The surface covered by this antibody Fv is a patch of strands and neighbouring loops on translation initiation factor IF-1 from Myxococcota, where hydrophobic and acidic side chains lie close together.

Target sequence, possibly a single domain: MSTRKRRPGGRRKKKKKKRKDFDGPQEQRDDHIKLEGVVTNVFAGGQFEVETDAGTKVRAQLCGRMRKFRIRVILGDRVTVALSPYDLTHGMIVYRAK

Starting Fv: VH: QVQLQESGPGLVKPSETLSLTCTVSGGSPSTIVNPSGWIRQPPGKGLEWIGSIEKRRSTKYNPSLKSRVTISVDTSKNQFSLKMNSMTAADTAVYYCARTEIEIIGKFGKEILIIKMYWGQGTLVTVSS VL: QSALTQPPSVSGAPGQRVAISCTGSSALVGNGTDLHWYQQLPRTAPKLLIYGNNLRSSGVPDRFSGSQSGTSASLVITGLQPEDEADYFCQSYERREEAMVFGTGTKVTVL

All structures, and every verdict on whether an edit strengthens, weakens or preserves binding, come from computation rather than measurement. Binder residues are marked HC (heavy chain) or LC (light chain), unmarked residues are the target's, and numbering is sequential along each chain. Each design is built on the running best and compared with it.

## Design 1: CDR-H1, H3 and L1

For the HC p.Ile32Ala + HC p.Ile102Ala + LC p.Gly32Asn variant, the predicted binding affinity declines. HC Ala102 still meets Ile33 and Pro85, LC Asn32 keeps the backbone hydrogen bond to Thr89, and HC position 32 has no stable contact either way. However, the binder shifts, losing hydrogen bonds from CDR-H2 to Asp31 and Tyr86. Alanine may underfill the hydrophobic site. The starting design remains the running best.

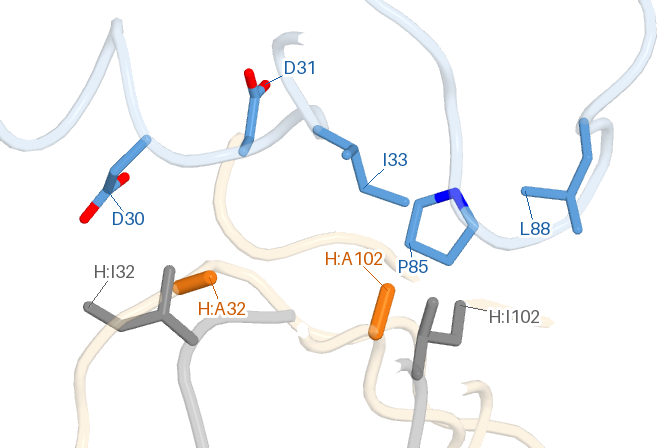
HC p.Ile102Ala + HC p.Ile32Ala near Ile33, Pro85 and Leu88, with old side chains gray, new ones orange and target residues blue. Dashes in these pictures mark polar contacts in a single prediction; the text goes by what most predictions agree on, which may be fewer bonds.

## Design 2: CDR-H3, L2 and L3

The HC p.Leu113Ile + LC p.Ser58Gly + LC p.Tyr93Lys variant of the binder is predicted to lose much of its affinity and cannot be placed reliably on the target. Beforehand, HC Leu113 only grazes the target and LC Ser58 has no stable contact, whereas LC Tyr93 rests against Tyr86 and Asp87. Exchanging that ring for a flexible, charged chain is the likeliest cause. The edits are discarded.

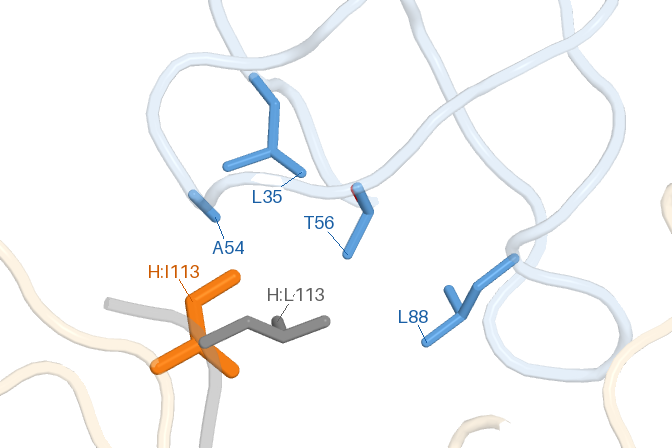
HC p.Leu113Ile, superposed on the earlier pose, near Leu35, Ala54, Thr56 and Leu88.

## Design 3: CDR-H3

The HC p.Ile104Phe + HC p.Gly106Asp mutation severely compromises predicted affinity for the target, leaving no dependable model of the complex. HC Ile104 lies against Ile33 and Leu35, where a phenyl ring may not fit. HC Gly106 has no lasting contact, but aspartate adds negative charge near an acidic surface. Neither edit is kept.

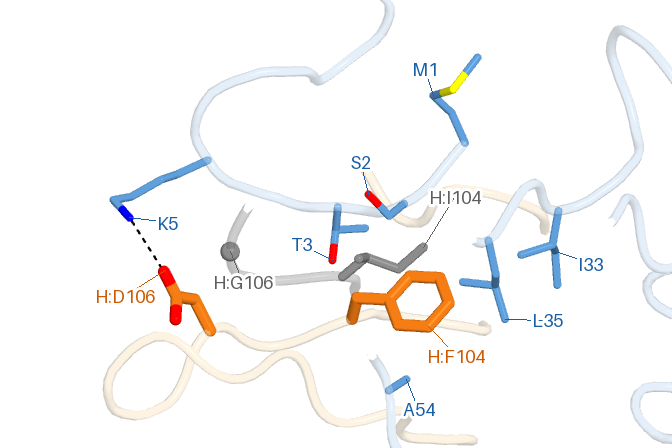
HC p.Ile104Phe + HC p.Gly106Asp, with Ile33, Leu35 and Ala54 among the residues drawn.

## Design 4: CDR-H2 and L1

For the HC p.Ser58Arg + LC p.Asp34Val variant, the computed affinity declines steeply, and the binding geometry becomes uncertain. The original HC Ser58 hydrogen-bonds to Asp31 and sits close against Tyr86, so arginine could crowd it. Valine also replaces the polar LC Asp34 beside Thr89. The two effects cannot be separated, and both edits are dropped.

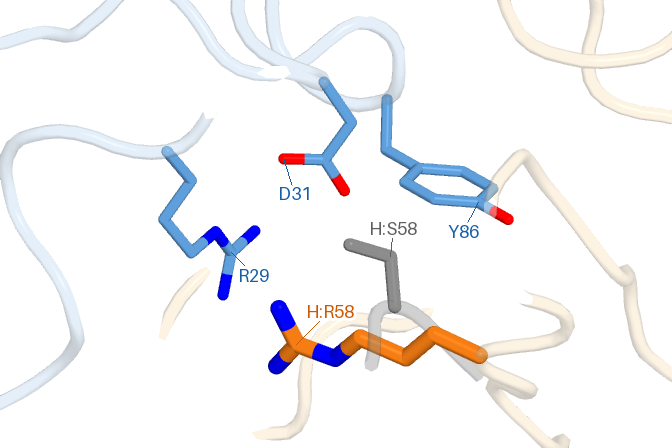
HC p.Ser58Arg near Arg29, Asp31 and Tyr86.

## Design 5: CDR-H3 and L3

The HC p.Glu111Gln + LC p.Tyr93Trp variant gains predicted affinity. HC Glu111 holds a negative charge close to Asp53. Glutamine removes it, stays against Asp53, and trades a backbone hydrogen bond with that residue for a bond to the backbone of Glu36. LC Trp93 offers Tyr86 and Asp87 a broader ring. Charge relief and packing plausibly outweigh the hydrogen bonds that CDR-H2 loses to Asp31 and Tyr86. This becomes the running best.

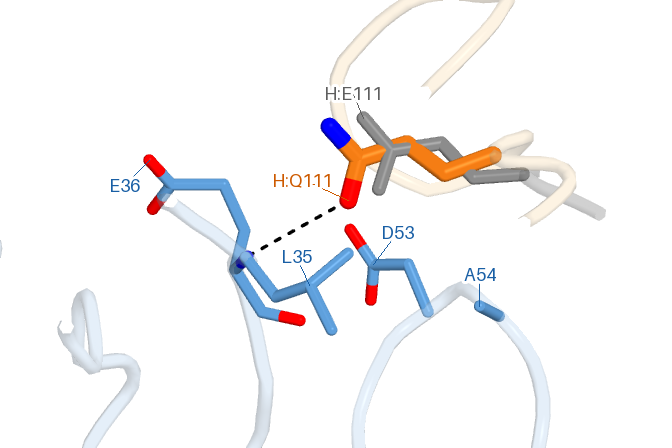
HC p.Glu111Gln beside Leu35, Glu36, Asp53 and Ala54.

## Design 6: CDR-H2, H3 and L3

The HC p.Arg56His + HC p.Gly109Asn + LC p.Trp93Ile mutation compromises modelled affinity. LC Ile93 touches Asp87 but no longer Tyr86, suggesting that a ring spans the pair better. HC Asn109 lacks the backbone hydrogen bond that glycine makes to Asp53, and HC Gln111 loses its bond to Glu36. HC His56 gives up only marginal contacts. Design 5 stays in place.

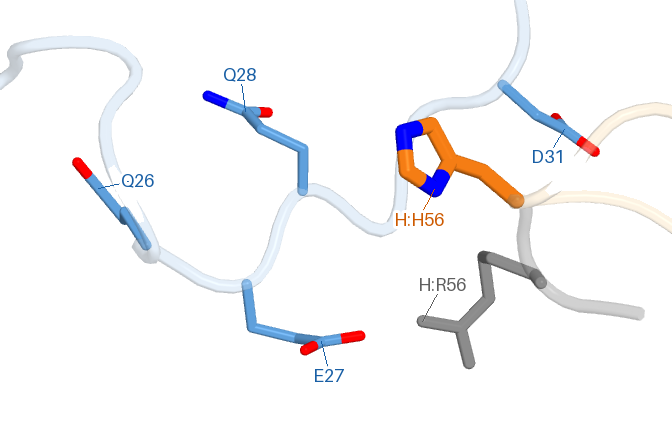
HC p.Arg56His near Gln26, Glu27, Gln28 and Asp31.

## Design 7: CDR-H2 and H3

For the HC p.Lys55His + HC p.Arg56Tyr + HC p.Leu113Trp variant, the expected affinity declines. The salt bridge from HC Lys55 to Asp30 disappears, though both new CDR-H2 residues form backbone hydrogen bonds with Asp31. HC Trp113 reaches beyond Leu88 to Ile33 and Leu83, but the binder moves and HC Ile104 leaves Ile33. The added bulk may displace existing contacts. None of these edits is retained.

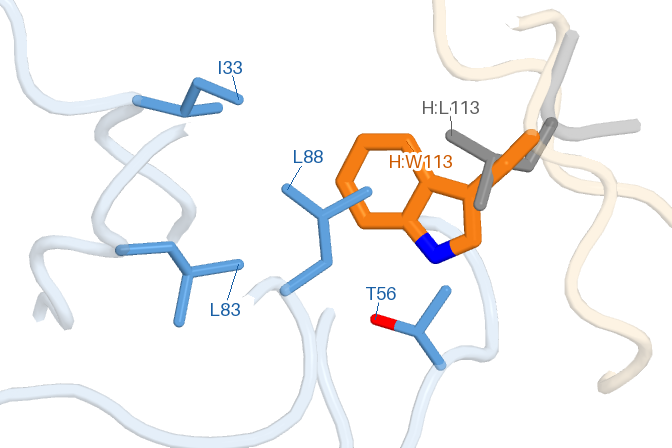
HC p.Leu113Trp near Ile33, Thr56, Leu83 and Leu88, with the old binder superposed on the new pose.

## Design 8: CDR-H3 and L3

The HC p.Ile102Val + LC p.Arg95Thr variant is predicted to lose affinity. The shorter HC Val102 keeps Ile33 but relinquishes Pro85. LC Thr95 hydrogen-bonds to Asp87 and touches His90, yet lacks arginine's salt bridge to the former and hydrogen bond to the latter. Either loss could account for the result, and Design 5 is still the running best.

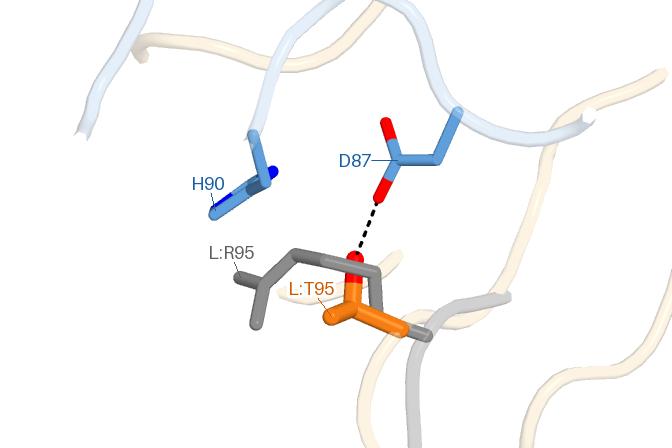
LC p.Arg95Thr beside Asp87 and His90.

## Design 9: CDR-H3 and L3

The HC p.Gly109His + HC p.Gln111Arg + LC p.Trp93Arg mutation greatly compromises computed affinity, and no trustworthy pose emerges. The edits replace residues that engage Asp53, Glu36, Tyr86 and Asp87. Arginine might seem suited to such acidic surroundings, but charge apparently cannot substitute for fit. As in Design 2, a cation replaces the ring at LC position 93. All three edits are rejected.

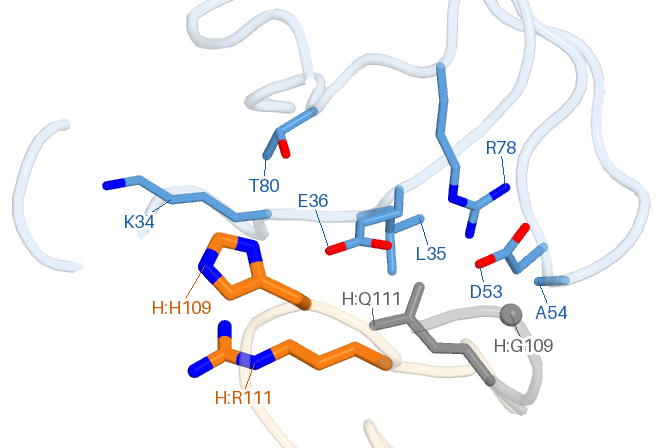
HC p.Gln111Arg + HC p.Gly109His near Leu35, Glu36, Asp53 and Arg78.

## Design 10: CDR-H3 and L1

For the HC p.Gly109Leu + LC p.Asp34His variant, the predicted affinity holds roughly steady. HC Leu109 preserves the backbone hydrogen bond to Asp53, so this bond does not require glycine. LC His34 keeps the contact with Thr89 and adds Leu88, without evident net benefit. The pair is tolerated but not carried forward.

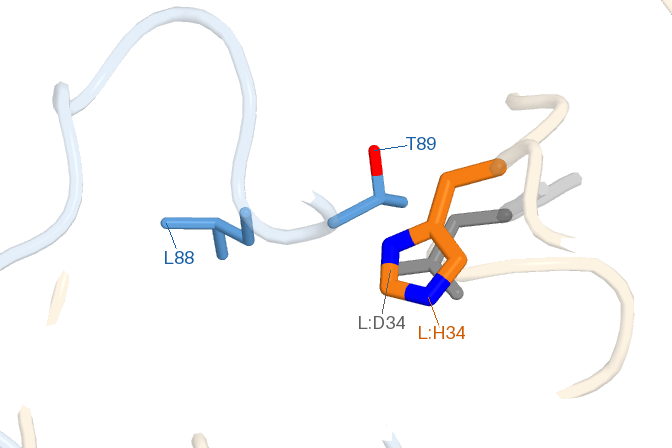
LC p.Asp34His beside Leu88 and Thr89.

## Design 11: CDR-H2 and H3

The HC p.Glu54Asn + HC p.Phe108Ser variant loses a large part of its modelled affinity. HC Asn54 turns a like-charge encounter with Asp31 into a hydrogen bond, and HC Ser108 hydrogen-bonds to Glu36 and Arg78. However, the packing of HC Phe108 against Glu36 is gone, and LC Trp93 leaves Asp87. Exposed hydrogen bonds may poorly repay lost packing, though the contacts hardly explain so large a drop. Design 5 stands.

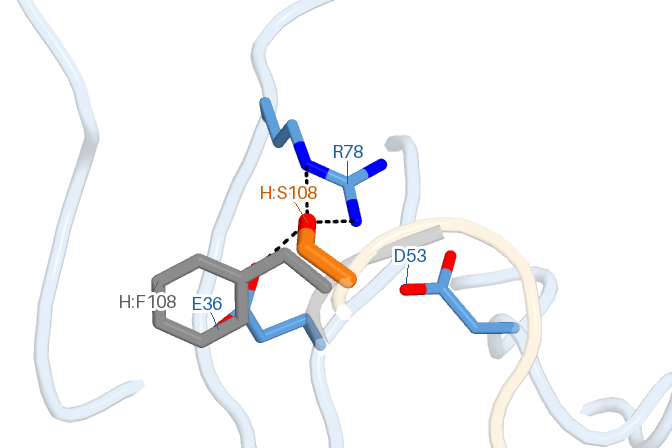
HC p.Phe108Ser near Glu36, Asp53 and Arg78.

## Design 12: CDR-H1 and H3

The HC p.Pro35Val + HC p.Ile102Phe + HC p.Lys110Arg mutation boosts predicted affinity for the target. HC Phe102 retains Ile33 and Pro85 and also reaches Leu88, probably filling this hydrophobic patch more fully. HC Val35 meets Pro85 and Tyr86 as proline does, and HC Arg110, like lysine, only brushes Asp53. Although LC Arg95 loses its hydrogen bond to His90, all three edits pass into the new running best.

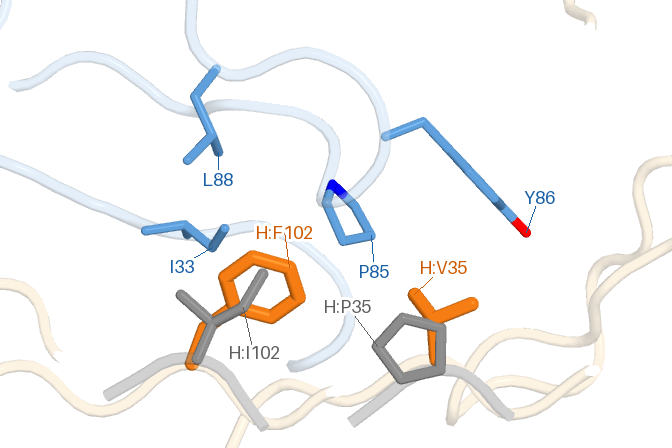
HC p.Ile102Phe + HC p.Pro35Val against Ile33, Pro85, Tyr86 and Leu88.

## Design 13: CDR-H3 and L2

For the HC p.Ile104Val + HC p.Gly106Tyr + LC p.Leu55Phe variant, the computed affinity improves. Two positions without stable contacts now engage the target: HC Tyr106 hydrogen-bonds to Glu36, and LC Phe55 lies against Thr56. HC Val104 gives up Ile33 and Lys34 but keeps Leu35. HC Gly109 loses its bond to Asp53, while LC Arg95 regains its bond to His90. The wider footprint may explain the gain, and this design becomes the running best.

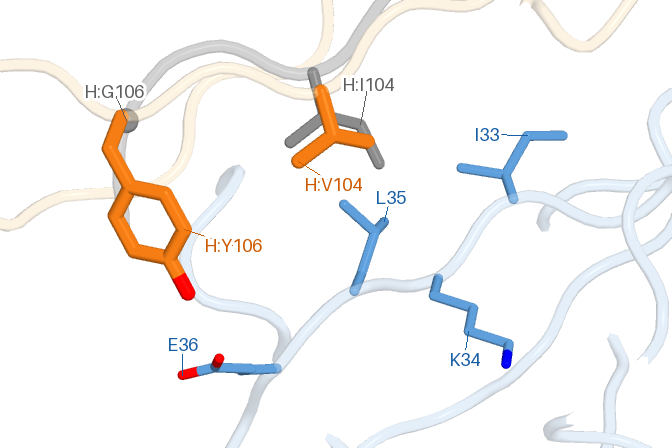
HC p.Ile104Val + HC p.Gly106Tyr along Ile33, Lys34, Leu35 and Glu36.

## Design 14: CDR-H1 and H3

The HC p.Val33Leu + HC p.Phe102Met + HC p.Leu113Val variant loses predicted affinity. HC Leu33 keeps valine's partners, and HC Val113 settles against Ile33 and Leu35. HC Met102, however, holds only Pro85, abandoning Ile33 and Leu88, and LC Phe55 leaves Thr56. A flexible chain seems to cover the patch less well than a ring. Design 13 is retained.

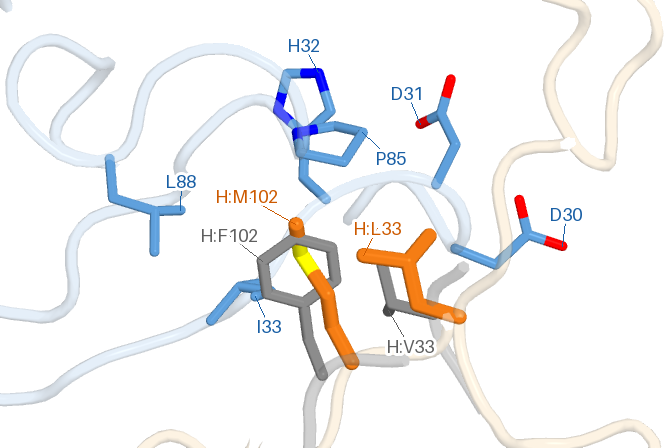
HC p.Val33Leu + HC p.Phe102Met near Asp31, His32, Ile33, Pro85 and Leu88.

## Design 15: CDR-H3, L1 and L3

The HC p.Val104Ala + LC p.Gly32Ser + LC p.Arg95Tyr mutation sharply compromises expected affinity. HC Ala104 no longer reaches Leu35, and LC Tyr95 forfeits the salt bridge to Asp87 and scarcely meets His90. The binder shifts, with the backbone hydrogen bond at LC position 32 moving from Thr89 to His90. Weakening two separate anchors together may explain the size of the loss. The edits are set aside.

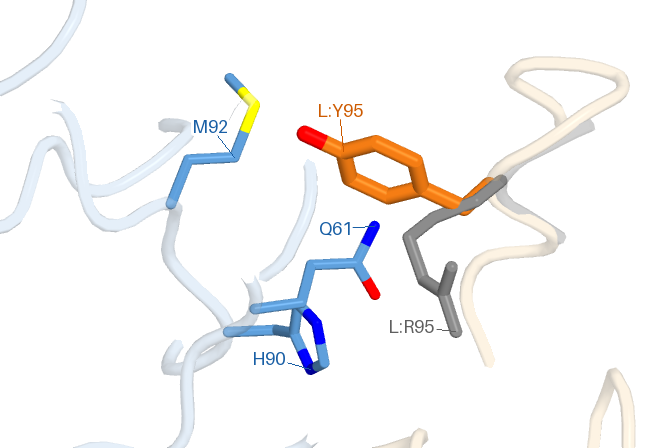
LC p.Arg95Tyr near Gln61, His90 and Met92, with the old binder superposed on the new pose.

## Design 16: CDR-H3 and L2

For the HC p.Phe102Leu + HC p.Tyr106Met + LC p.Phe55Leu variant, the modelled affinity declines. HC Leu102 keeps all three hydrophobic partners, but HC Met106 loses the hydrogen bond to Glu36 and LC Leu55 loses Thr56. The pose also shifts, and the salt bridge from HC Lys55 to Asp30 breaks. This supports a role for the contacts added in Design 13, which remains the running best.

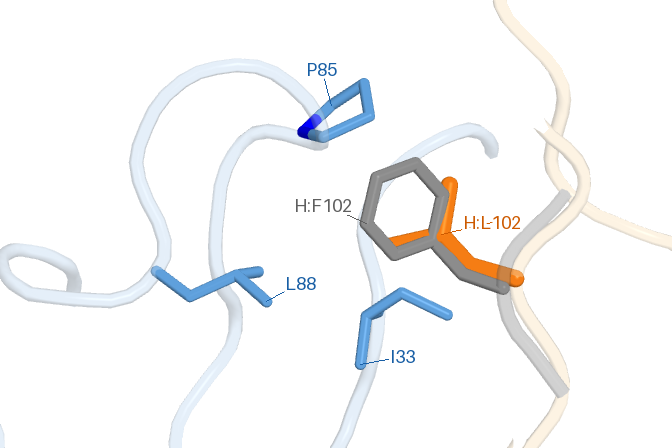
HC p.Phe102Leu against Ile33, Pro85 and Leu88.

## Design 17: CDR-H2 and L3

The HC p.Arg56Tyr + LC p.Trp93Phe + LC p.Arg95Tyr variant is predicted to lose affinity. HC position 56 has no stable contact with either side chain, and LC Phe93 still covers Tyr86 and Asp87. LC Tyr95 rests on His90 but lacks both the hydrogen bond to it and the salt bridge to Asp87, which makes it the likeliest cause. These edits are not adopted.

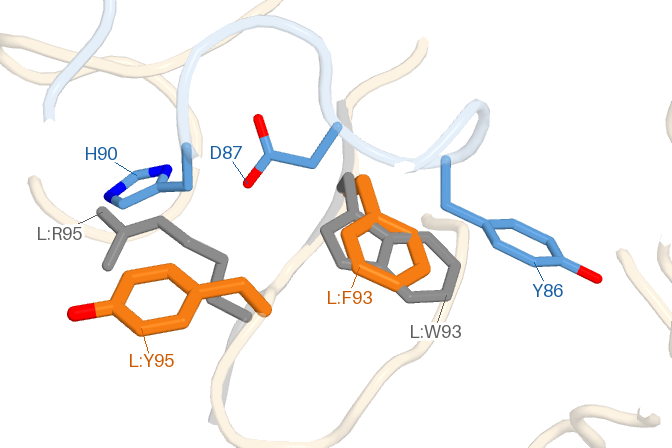
LC p.Arg95Tyr + LC p.Trp93Phe near Tyr86, Asp87 and His90, with the old binder superposed on the new pose.

## The resulting interface

Design 13 is the best overall, with a confidently modelled interface and far better predicted binding than the starting design. It combines the edits of Designs 5, 12 and 13.

Final Fv: VH: QVQLQESGPGLVKPSETLSLTCTVSGGSPSTIVNVSGWIRQPPGKGLEWIGSIEKRRSTKYNPSLKSRVTISVDTSKNQFSLKMNSMTAADTAVYYCARTEFEVIYKFGRQILIIKMYWGQGTLVTVSS VL: QSALTQPPSVSGAPGQRVAISCTGSSALVGNGTDLHWYQQLPRTAPKLLIYGNNFRSSGVPDRFSGSQSGTSASLVITGLQPEDEADYFCQSWERREEAMVFGTGTKVTVL

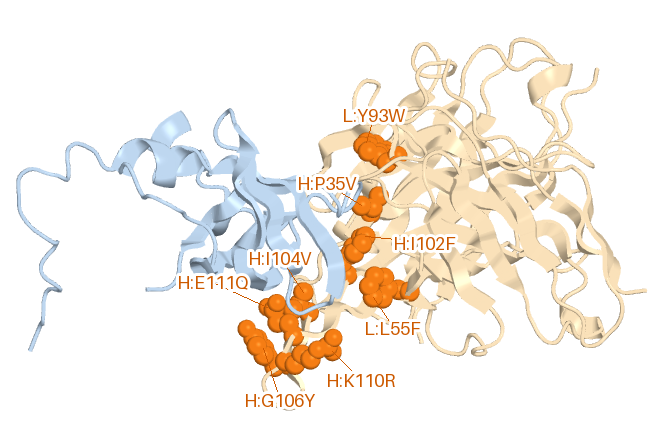
The whole final complex, with the target pale blue, the binder pale orange and side chains that differ from the start as orange spheres.

Because every design combines edits, preferences at single positions are inferences. The predictions favor a large hydrophobic side chain at HC position 102, preferably phenylalanine, across Ile33, Pro85 and Leu88, and a medium branched one at HC position 104 against Leu35. Tyr86 and Asp87 suit an aromatic ring at LC position 93, with tryptophan faring best, and LC Phe55 extends the packing to Thr56.

On the acidic residues, the predictions favor specific partners: LC Arg95 for Asp87, HC Lys55 for Asp30, and the neutral hydrogen-bond donors HC Tyr106 and HC Gln111 for Glu36. They disfavor negative charge at HC positions 106 and 111, a cation at LC position 93, alanine or phenylalanine at HC position 104, and giving up an established ring contact or salt bridge merely to add polar contacts.